Side-chain replacements in a minibinder for an SgcJ/EcaC family oxidoreductase

The target was an SgcJ/EcaC family oxidoreductase from Micrococcales.

Target sequence: MTLFSEFTEAFNAHDAAQLADLFTEDANFVNIFGQFMPGRDGIESGHADAFDSRIAVADLNLDKVKVVDVDSEVVVMYGFWTLKQPDGADAALSVPDGSGILTGVAECAGREWRFAAVSNTRVTPAPS

Starting binder sequence: MKESERIANMVNFYAHYFYFLGEGYKEKFQNAKDEKDIKELIEEAKKDFKKLLNAFLEFLDKQ

Backbone model:
């Protein structure tokens, strides 16, 4: 079970506390809008605000994960996701279907892996 | 995080959803086949943008 699998599980459950627990206390998150969420507390409150809104936060499907070992206690991770609206979602109040890549730095402390940093990039179709 | 920064982030959050809804309608209008389709899309767009605006205003009212 990867940290990005746990991330998508918490995200899809709309559980901001479960999501934030995957991060170190001083970790930072940058979302697809470029918003900076400082610390575990900022990650929790930022996601809670989005989950509590009338905007239907669509399910993230984790398609694959790539892990690059930095050393025995630090890795760089890439989570390739697709976003699919839940059945019956109101298009006026939901994000369009799409894909993106979560880039994370994870560290091990006390035999527990947590994200020290995550940034989320939504794939923008290239202009042609 | 300061309350003002949290609110600023949510204002920007809603701005992005207004953009997404606009992009969706840009595509729908580009694919419209006739004047009947265009008139129907106009009414649909008005309904959807009002709905999104109301969601944003409800957020602001709770602050």
């Amino acid at each position: 079970m990867t940290l990005f699998s746990e991330f998508t599980e918490a995200f899809n459950a709309h559980d901001a506390a479960q999501l934030a627990d995957l991060f170190t206390e001083d970790a930072n998150f940058v979302n697809i809008f470029g918003q900076f969420m400082p610390g575990r507390d900022g990650i929790e409150s930022g996601h809670a605000d989005a989950f509590d809104s009338r905007i239907a936060v669509a399910d993230l499907n984790l398609d694959k994960v790539k892990v690059v070992d930095v050393d025995s206690e630090v890795v760089v991770m890439y989570g390739f996701w697709t976003l699919k609206q839940p059945d019956g979602a109101d298009a006026a109040l939901s994000v369009p279907d799409g894909s993106g890549i979560l880039t994370g730095v994870a560290e091990c402390a006390g035999r527990e892996w947590r994200f020290a940093a995550v940034s989320n990039t939504r794939v923008t179709p290239a202009p042609s | 995080m300061k309350e003002s920064e949290r609110i600023a982030n949510m204002v920007n959050f809603y701005a992005h959803y207004f953009y997404f809804l606009g992009e969706g309608y840009k595509e729908k209008f580009q694919n419209a086949k006739d004047e009947k389709d265009i008139k129907e899309l106009i009414e649909e767009a008005k309904k959807d943008f009002k709905k999104l605006l109301n969601a944003f205003l409800e957020f602001l009212d709770k602050q």

All structures and binding outcomes described here were predicted by computation, and none was measured.

Round 1 introduced Tyr17Met/Ala55Val into the binder, and computed binding rose sharply. In the first helix, Met17 kept the tyrosine's contacts with target Ile55, Ser94 and Val95 but gave up Phe33. In the second, Val55 still lay against target Arg54 and also reached Leu93. A flexible thioether and a larger aliphatic group may have suited these largely nonpolar loops, although their contributions were not separated. This design became the incumbent, the basis for further replacements.

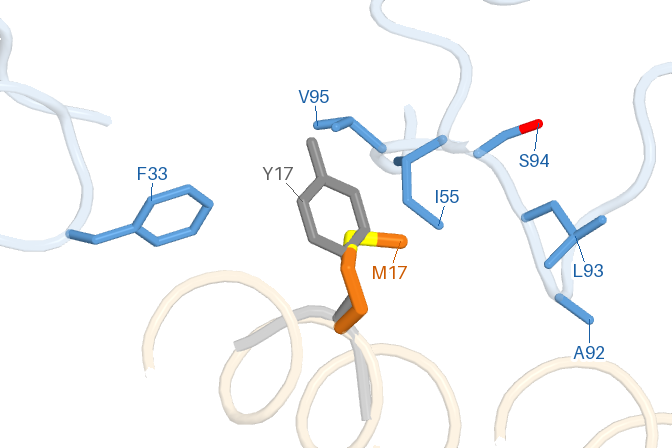
Tyr17Met, with the old side chain in gray, the new one in orange and target residues, including Phe33, Ile55, Ser94 and Val95, in blue. These views use one predicted model apiece and draw its polar contacts as dashes; the text goes by what most predictions agree on, which may be fewer bonds.

In round 2, Gly24Tyr/Phe29Leu ranked higher, and both replacements were kept. Binder Gly24 had made no stable contact, whereas Tyr24 rested on target Ala91, which binder Leu21 now touched too. Neither side chain at binder position 29 engaged the target steadily, so better coverage of Ala91 was a plausible, though unproven, explanation.

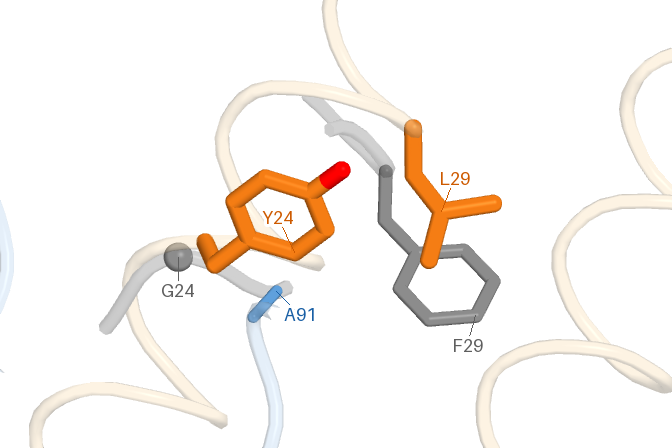
Gly24Tyr/Phe29Leu, shown with target Ala91.

Round 3, Asn9Lys/Lys51Thr, was strongly disfavored by the calculation. Binder Lys9 retained the backbone hydrogen bond to target Gln35 but no longer packed against it. Binder Thr51 touched target Ala92 and Leu93 but lacked the lysine's salt bridge to Asp90. Either loss could have accounted for the decline.

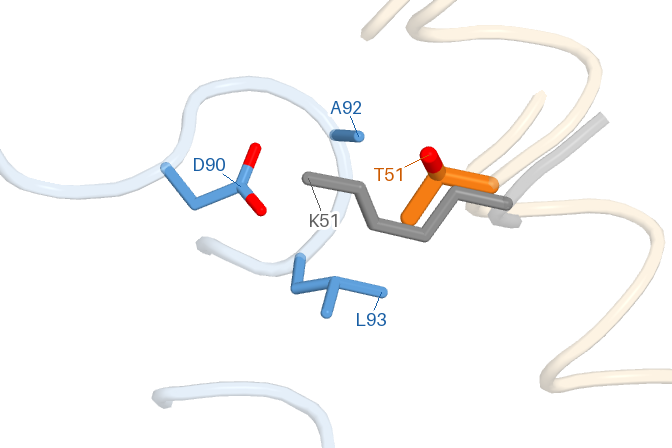
Lys51Thr beside target Asp90, Ala92 and Leu93.

With Asn9Asp/His16Ile in round 4, the modelled interaction weakened. Binder Asp9 met target Gln35 as asparagine had, and Ile16 took over the histidine's contact with target Phe33. The contacts therefore left the result unexplained.

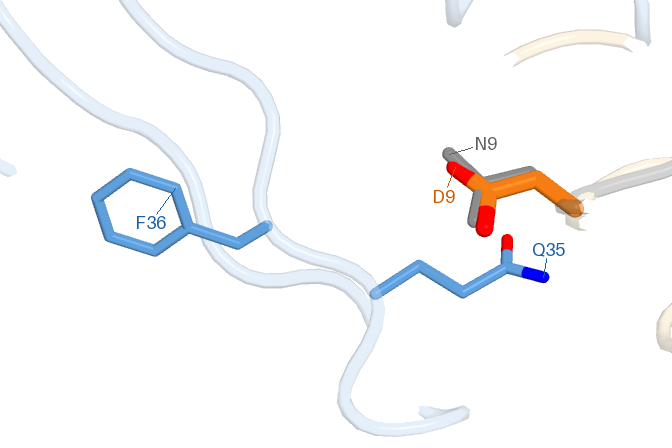
Asn9Asp beside target Gln35 and Phe36.

Round 5 combined Met1Ala/Phe20Arg/Leu21Ile/Lys51Asn and ranked far lower. No reliable bound arrangement emerged. In the incumbent, Met1 had touched target Pro38, Phe20 target Phe33 and Pro96, and Leu21 target Ala91 and Ala92. Bringing a charge to the nonpolar Phe33 patch while removing the lysine paired with target Asp90 was probably costly.

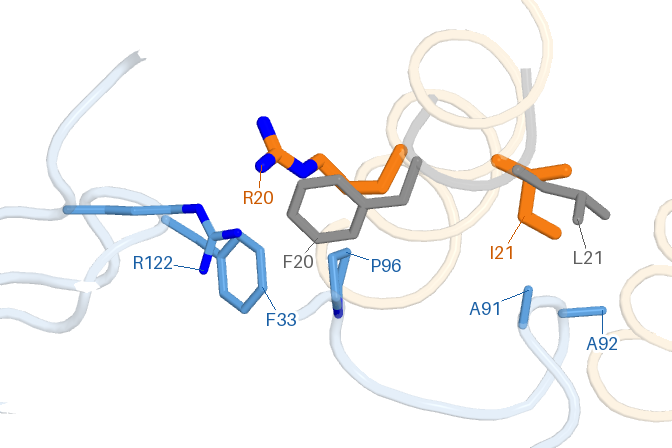
Phe20Arg/Leu21Ile with target Phe33, Ala91, Ala92, Pro96 and Arg122.

Arg6Tyr/Asn9Leu/Asn12Val/His16Leu, in round 6, sent computed binding steeply down and left the binder's placement uncertain. The original residues had supplied a salt bridge to target Asp49, hydrogen bonds to Gln35 and packing against Phe33. Hydrophobic side chains were presumably poor partners for the polar part of this surface.

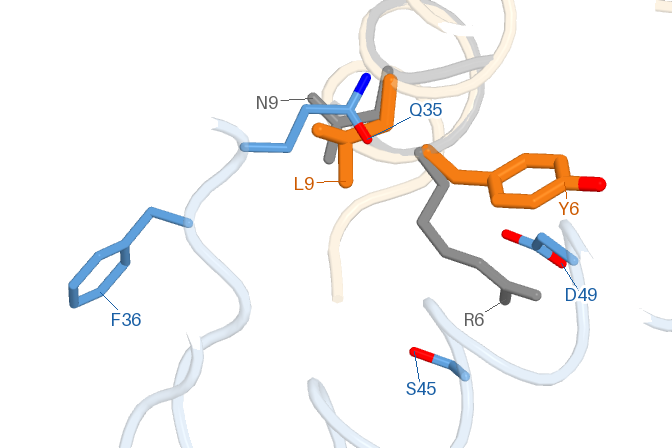
Arg6Tyr/Asn9Leu, superimposed on the incumbent's pose, with target Gln35, Phe36, Ser45 and Asp49.

Round 7 tried Met17Leu/Tyr24Arg, which ranked lower. Binder Leu17 kept target Ile55 and Val95 but lost Ser94. Binder Arg24 still touched target Ala91, although binder Leu21 no longer did. Branched leucine may have followed this loop less closely than methionine, but the arginine could also have been responsible.

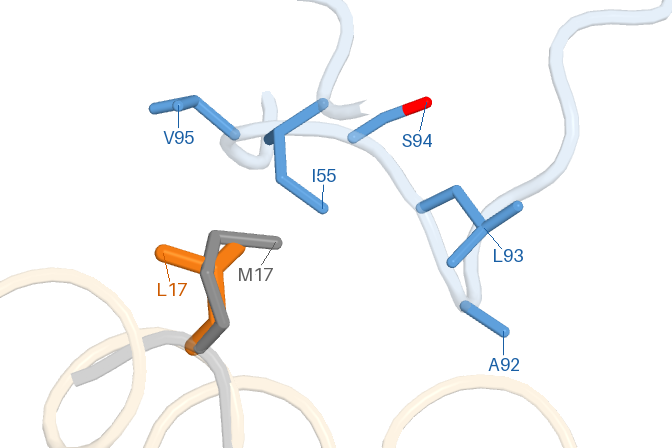
Met17Leu among target Ile55, Leu93, Ser94 and Val95.

In round 8, Met1Phe/Phe13Trp/His16Asn/Glu58Ile made the modelled interaction much weaker. Binder Trp13 kept target Phe33 and Ile55, added Ala50, Val57 and Val95, and hydrogen-bonded to Ser53, while binder Asn16 stayed against Phe33. However, binder Phe1 lost the contact with target Pro38, and Ile58 could only lean on target Arg54 where glutamate had formed a salt bridge. Broader contact around the tryptophan either failed to offset these losses or itself reflected crowding.

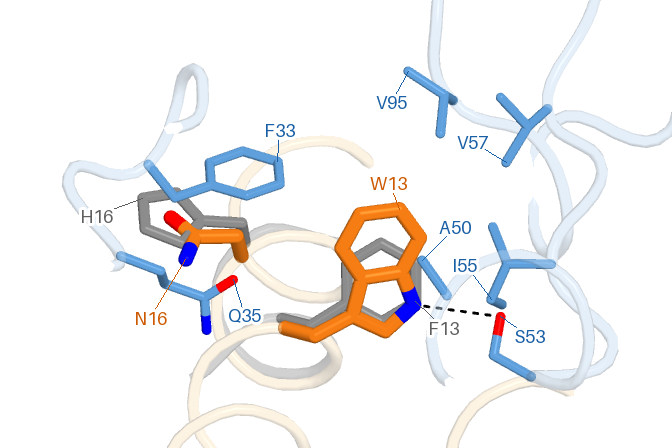
Phe13Trp/His16Asn with target residues including Phe33, Ala50, Ser53, Ile55 and Val57.

Round 9 brought Arg6Pro/Asn9Asp/Asn12Asp/Phe20Lys, and the design ranked far below the incumbent. Its bound position could not be predicted with confidence. Proline removed the charge that had paired with target Asp49 and may have disturbed the first helix, while lysine seemed ill suited to replace a ring lying against target Phe33 and Pro96.

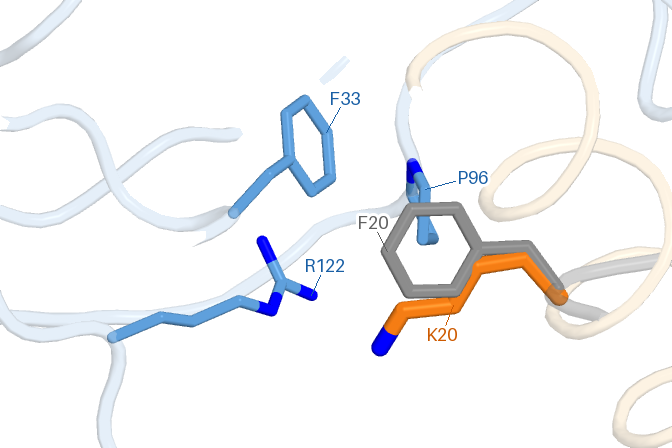
Phe20Lys, overlaid on the incumbent's pose, with target Phe33, Pro96 and Arg122.

Glu3Thr/Asn12Glu/Phe20Trp/Asp37Glu, in round 10, was favored by the calculation and became the incumbent. Binder Trp20 retained target Phe33 and Pro96 and extended to Val95 and Arg122. Binder Glu12 preserved the hydrogen bond to target Gln35 and added packing there. Nearby, binder Phe13 gained target Val95 and binder Met17 gained target Leu93. Binder positions 3 and 37 had no lasting contact before or after, so the larger indole and longer glutamate were the likelier contributors.

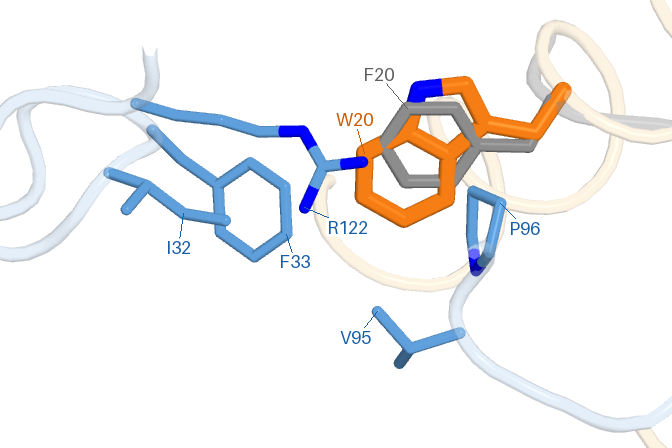
Phe20Trp with target Ile32, Phe33, Val95, Pro96 and Arg122.

After Asn9Tyr/Glu12Tyr/Trp20Met/Asp48Trp in round 11, computed binding fell sharply, and no dependable complex was predicted. Both partners of target Gln35 had become bulky aromatics, and the indole spanning target Phe33 and Pro96 was gone. Any relief from removing binder Asp48, which lay near the similarly charged target Asp90, was evidently insufficient.

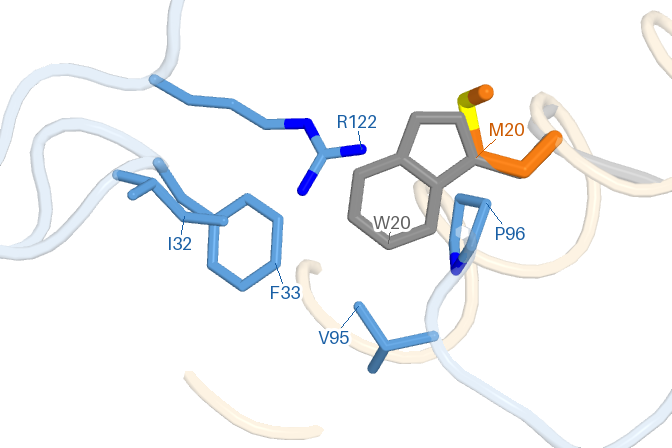
Trp20Met, placed on the incumbent's pose, with target Phe33, Val95, Pro96 and Arg122.

Round 12, Leu21Gln/Glu58Arg, ranked much lower. Binder Gln21 exchanged packing on target Ala91 and Ala92 for a hydrogen bond to the Ala92 backbone, and binder Met17 and Tyr24 lost target Leu93 and Ala91, respectively. Binder Arg58 put a positive charge beside target Arg54 in place of a salt bridge. Looser loop packing and charge repulsion were both plausible causes.

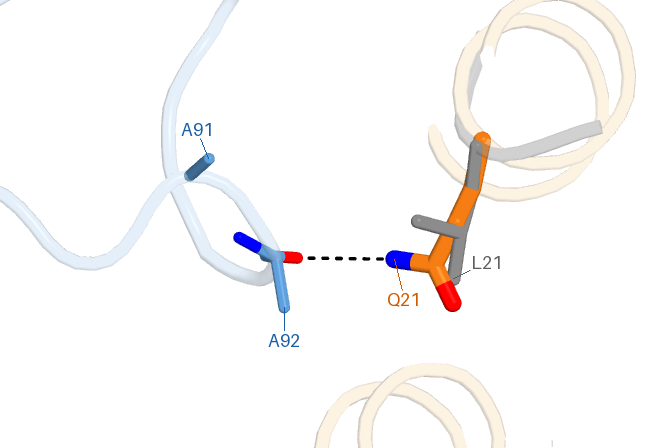
Leu21Gln beside target Ala91 and Ala92.

In round 13, Met10Gln/Trp20Phe lowered computed binding. Binder Gln10 kept target Asp49 but lost Ala50, and binder Phe20 fell short of target Val95 and Arg122. Binder Phe13 also lost target Val95. This reversal of several gains from round 10 supported a role for the indole, without isolating it.

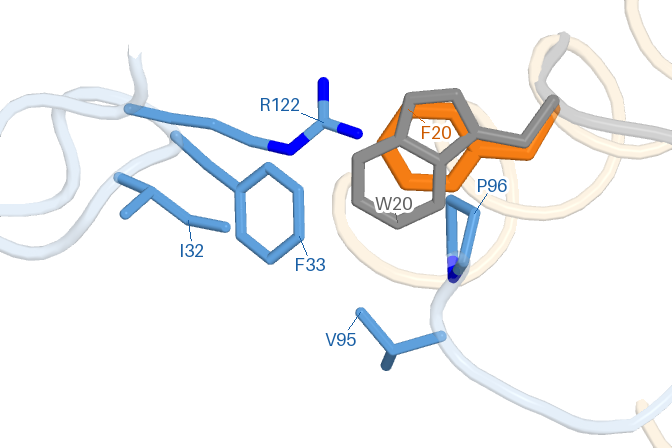
Trp20Phe with target Ile32, Phe33, Val95, Pro96 and Arg122.

Round 14 paired Met17Tyr/Trp20Phe, and the modelled interaction became far weaker. Binder Tyr17 regained target Phe33 but lost Leu93 and Ser94, while binder Phe20 again lacked target Val95 and Arg122. Since the same phenylalanine had accompanied a smaller decline in round 13, the result suggested that methionine fitted position 17 better than tyrosine, in agreement with round 1.

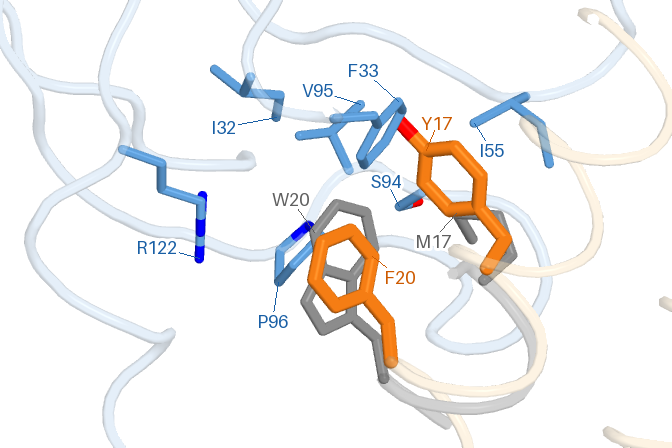
Met17Tyr/Trp20Phe with target residues including Phe33, Ile55, Ser94, Val95 and Arg122.

Met10Val/Tyr14Leu/Asp48Met/Leu52Met was heavily disfavored in round 15, with no trustworthy binding geometry. Binder Met10 had covered target Asp49 and Ala50, and Tyr14 had rested on target Ile55, so shorter side chains may have left gaps. The second-helix replacements could also have mattered, although binder Leu52 had only grazed the target.

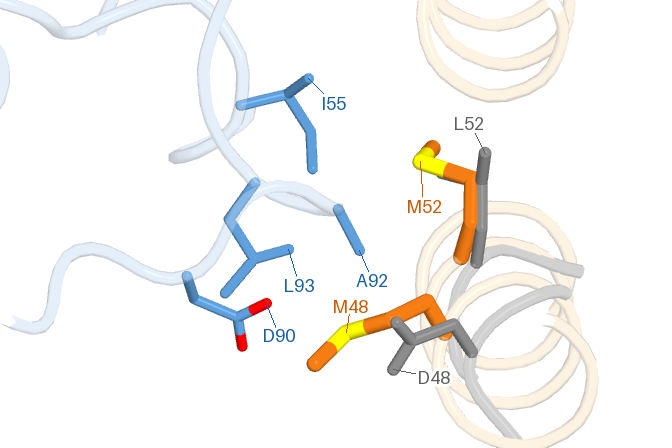
Asp48Met/Leu52Met with target Ile55, Asp90, Ala92 and Leu93.

Round 16 tested Tyr14Glu/Leu21His/Asp48Leu/Leu52Val, which ranked far lower and could not be placed reliably. A carboxylate where tyrosine had met target Ile55, and a polar ring where leucine had met target Ala91 and Ala92, probably matched those nonpolar surfaces poorly.

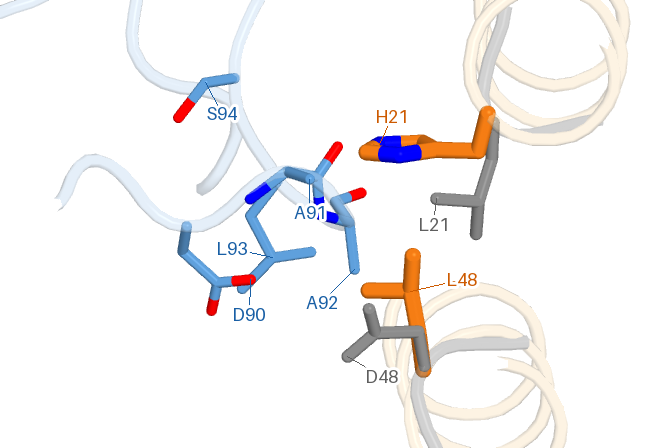
Leu21His/Asp48Leu, superimposed on the incumbent's pose, with the target loop from Asp90 to Ser94.

With Leu21Tyr/Val55Glu in round 17, computed binding dropped steeply, and the bound arrangement was uncertain. Tyrosine may have been too large for the leucine's place against target Ala91 and Ala92. Glutamate might have paired with target Arg54, but it replaced a valine that had also packed against the hydrophobic target Leu93.

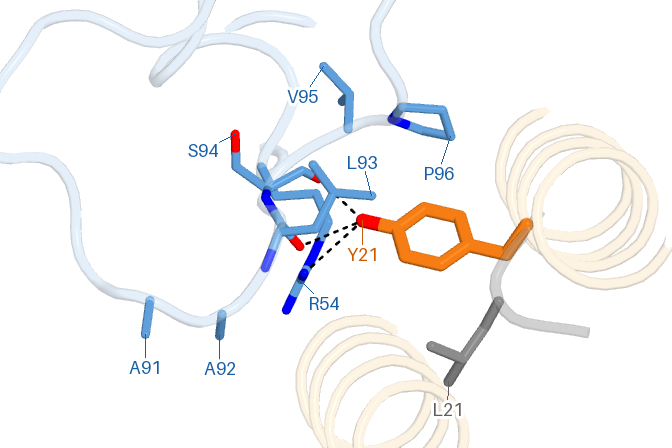
Leu21Tyr with target Arg54 and the target loop from Ala91 to Pro96.

The best design overall came from round 10. It carried Glu3Thr/Asn12Glu/Tyr17Met/Phe20Trp/Gly24Tyr/Phe29Leu/Asp37Glu/Ala55Val, ranked far above the starting binder and had a confidently predicted interface.

Final binder sequence: MKTSERIANMVEFYAHMFYWLGEYYKEKLQNAKDEKEIKELIEEAKKDFKKLLNVFLEFLDKQ

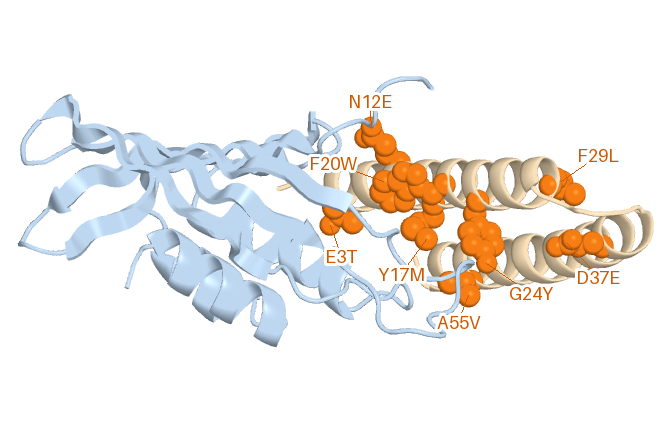
The whole final complex, with the target in pale blue, the binder in pale orange and side chains that differ from the start as orange spheres.

The predictions favored a binder with a hydrophobic face laid across target Phe33, Ile55 and the loop from Ala91 to Pro96. On the binder, this meant aromatics at positions 13 and 14, a flexible methionine at 17, a broad tryptophan at 20, leucine at 21, tyrosine at 24 and valine at 55, with Met10 reaching target Ala50. Around that face they favored complementary polar groups: binder Asn9 and Glu12 against target Gln35, and salt bridges from binder Arg6, Lys51 and Glu58 to target Asp49, Asp90 and Arg54, respectively.

Designs were disfavored when they broke those salt bridges, put charged or polar groups into the hydrophobic face, or gave target Gln35 aliphatic or bulky aromatic partners. No design that removed the like-charge pairing at binder Asp48 ranked higher. Because every round combined replacements, these predicted preferences were firmer as a pattern than for any single side chain.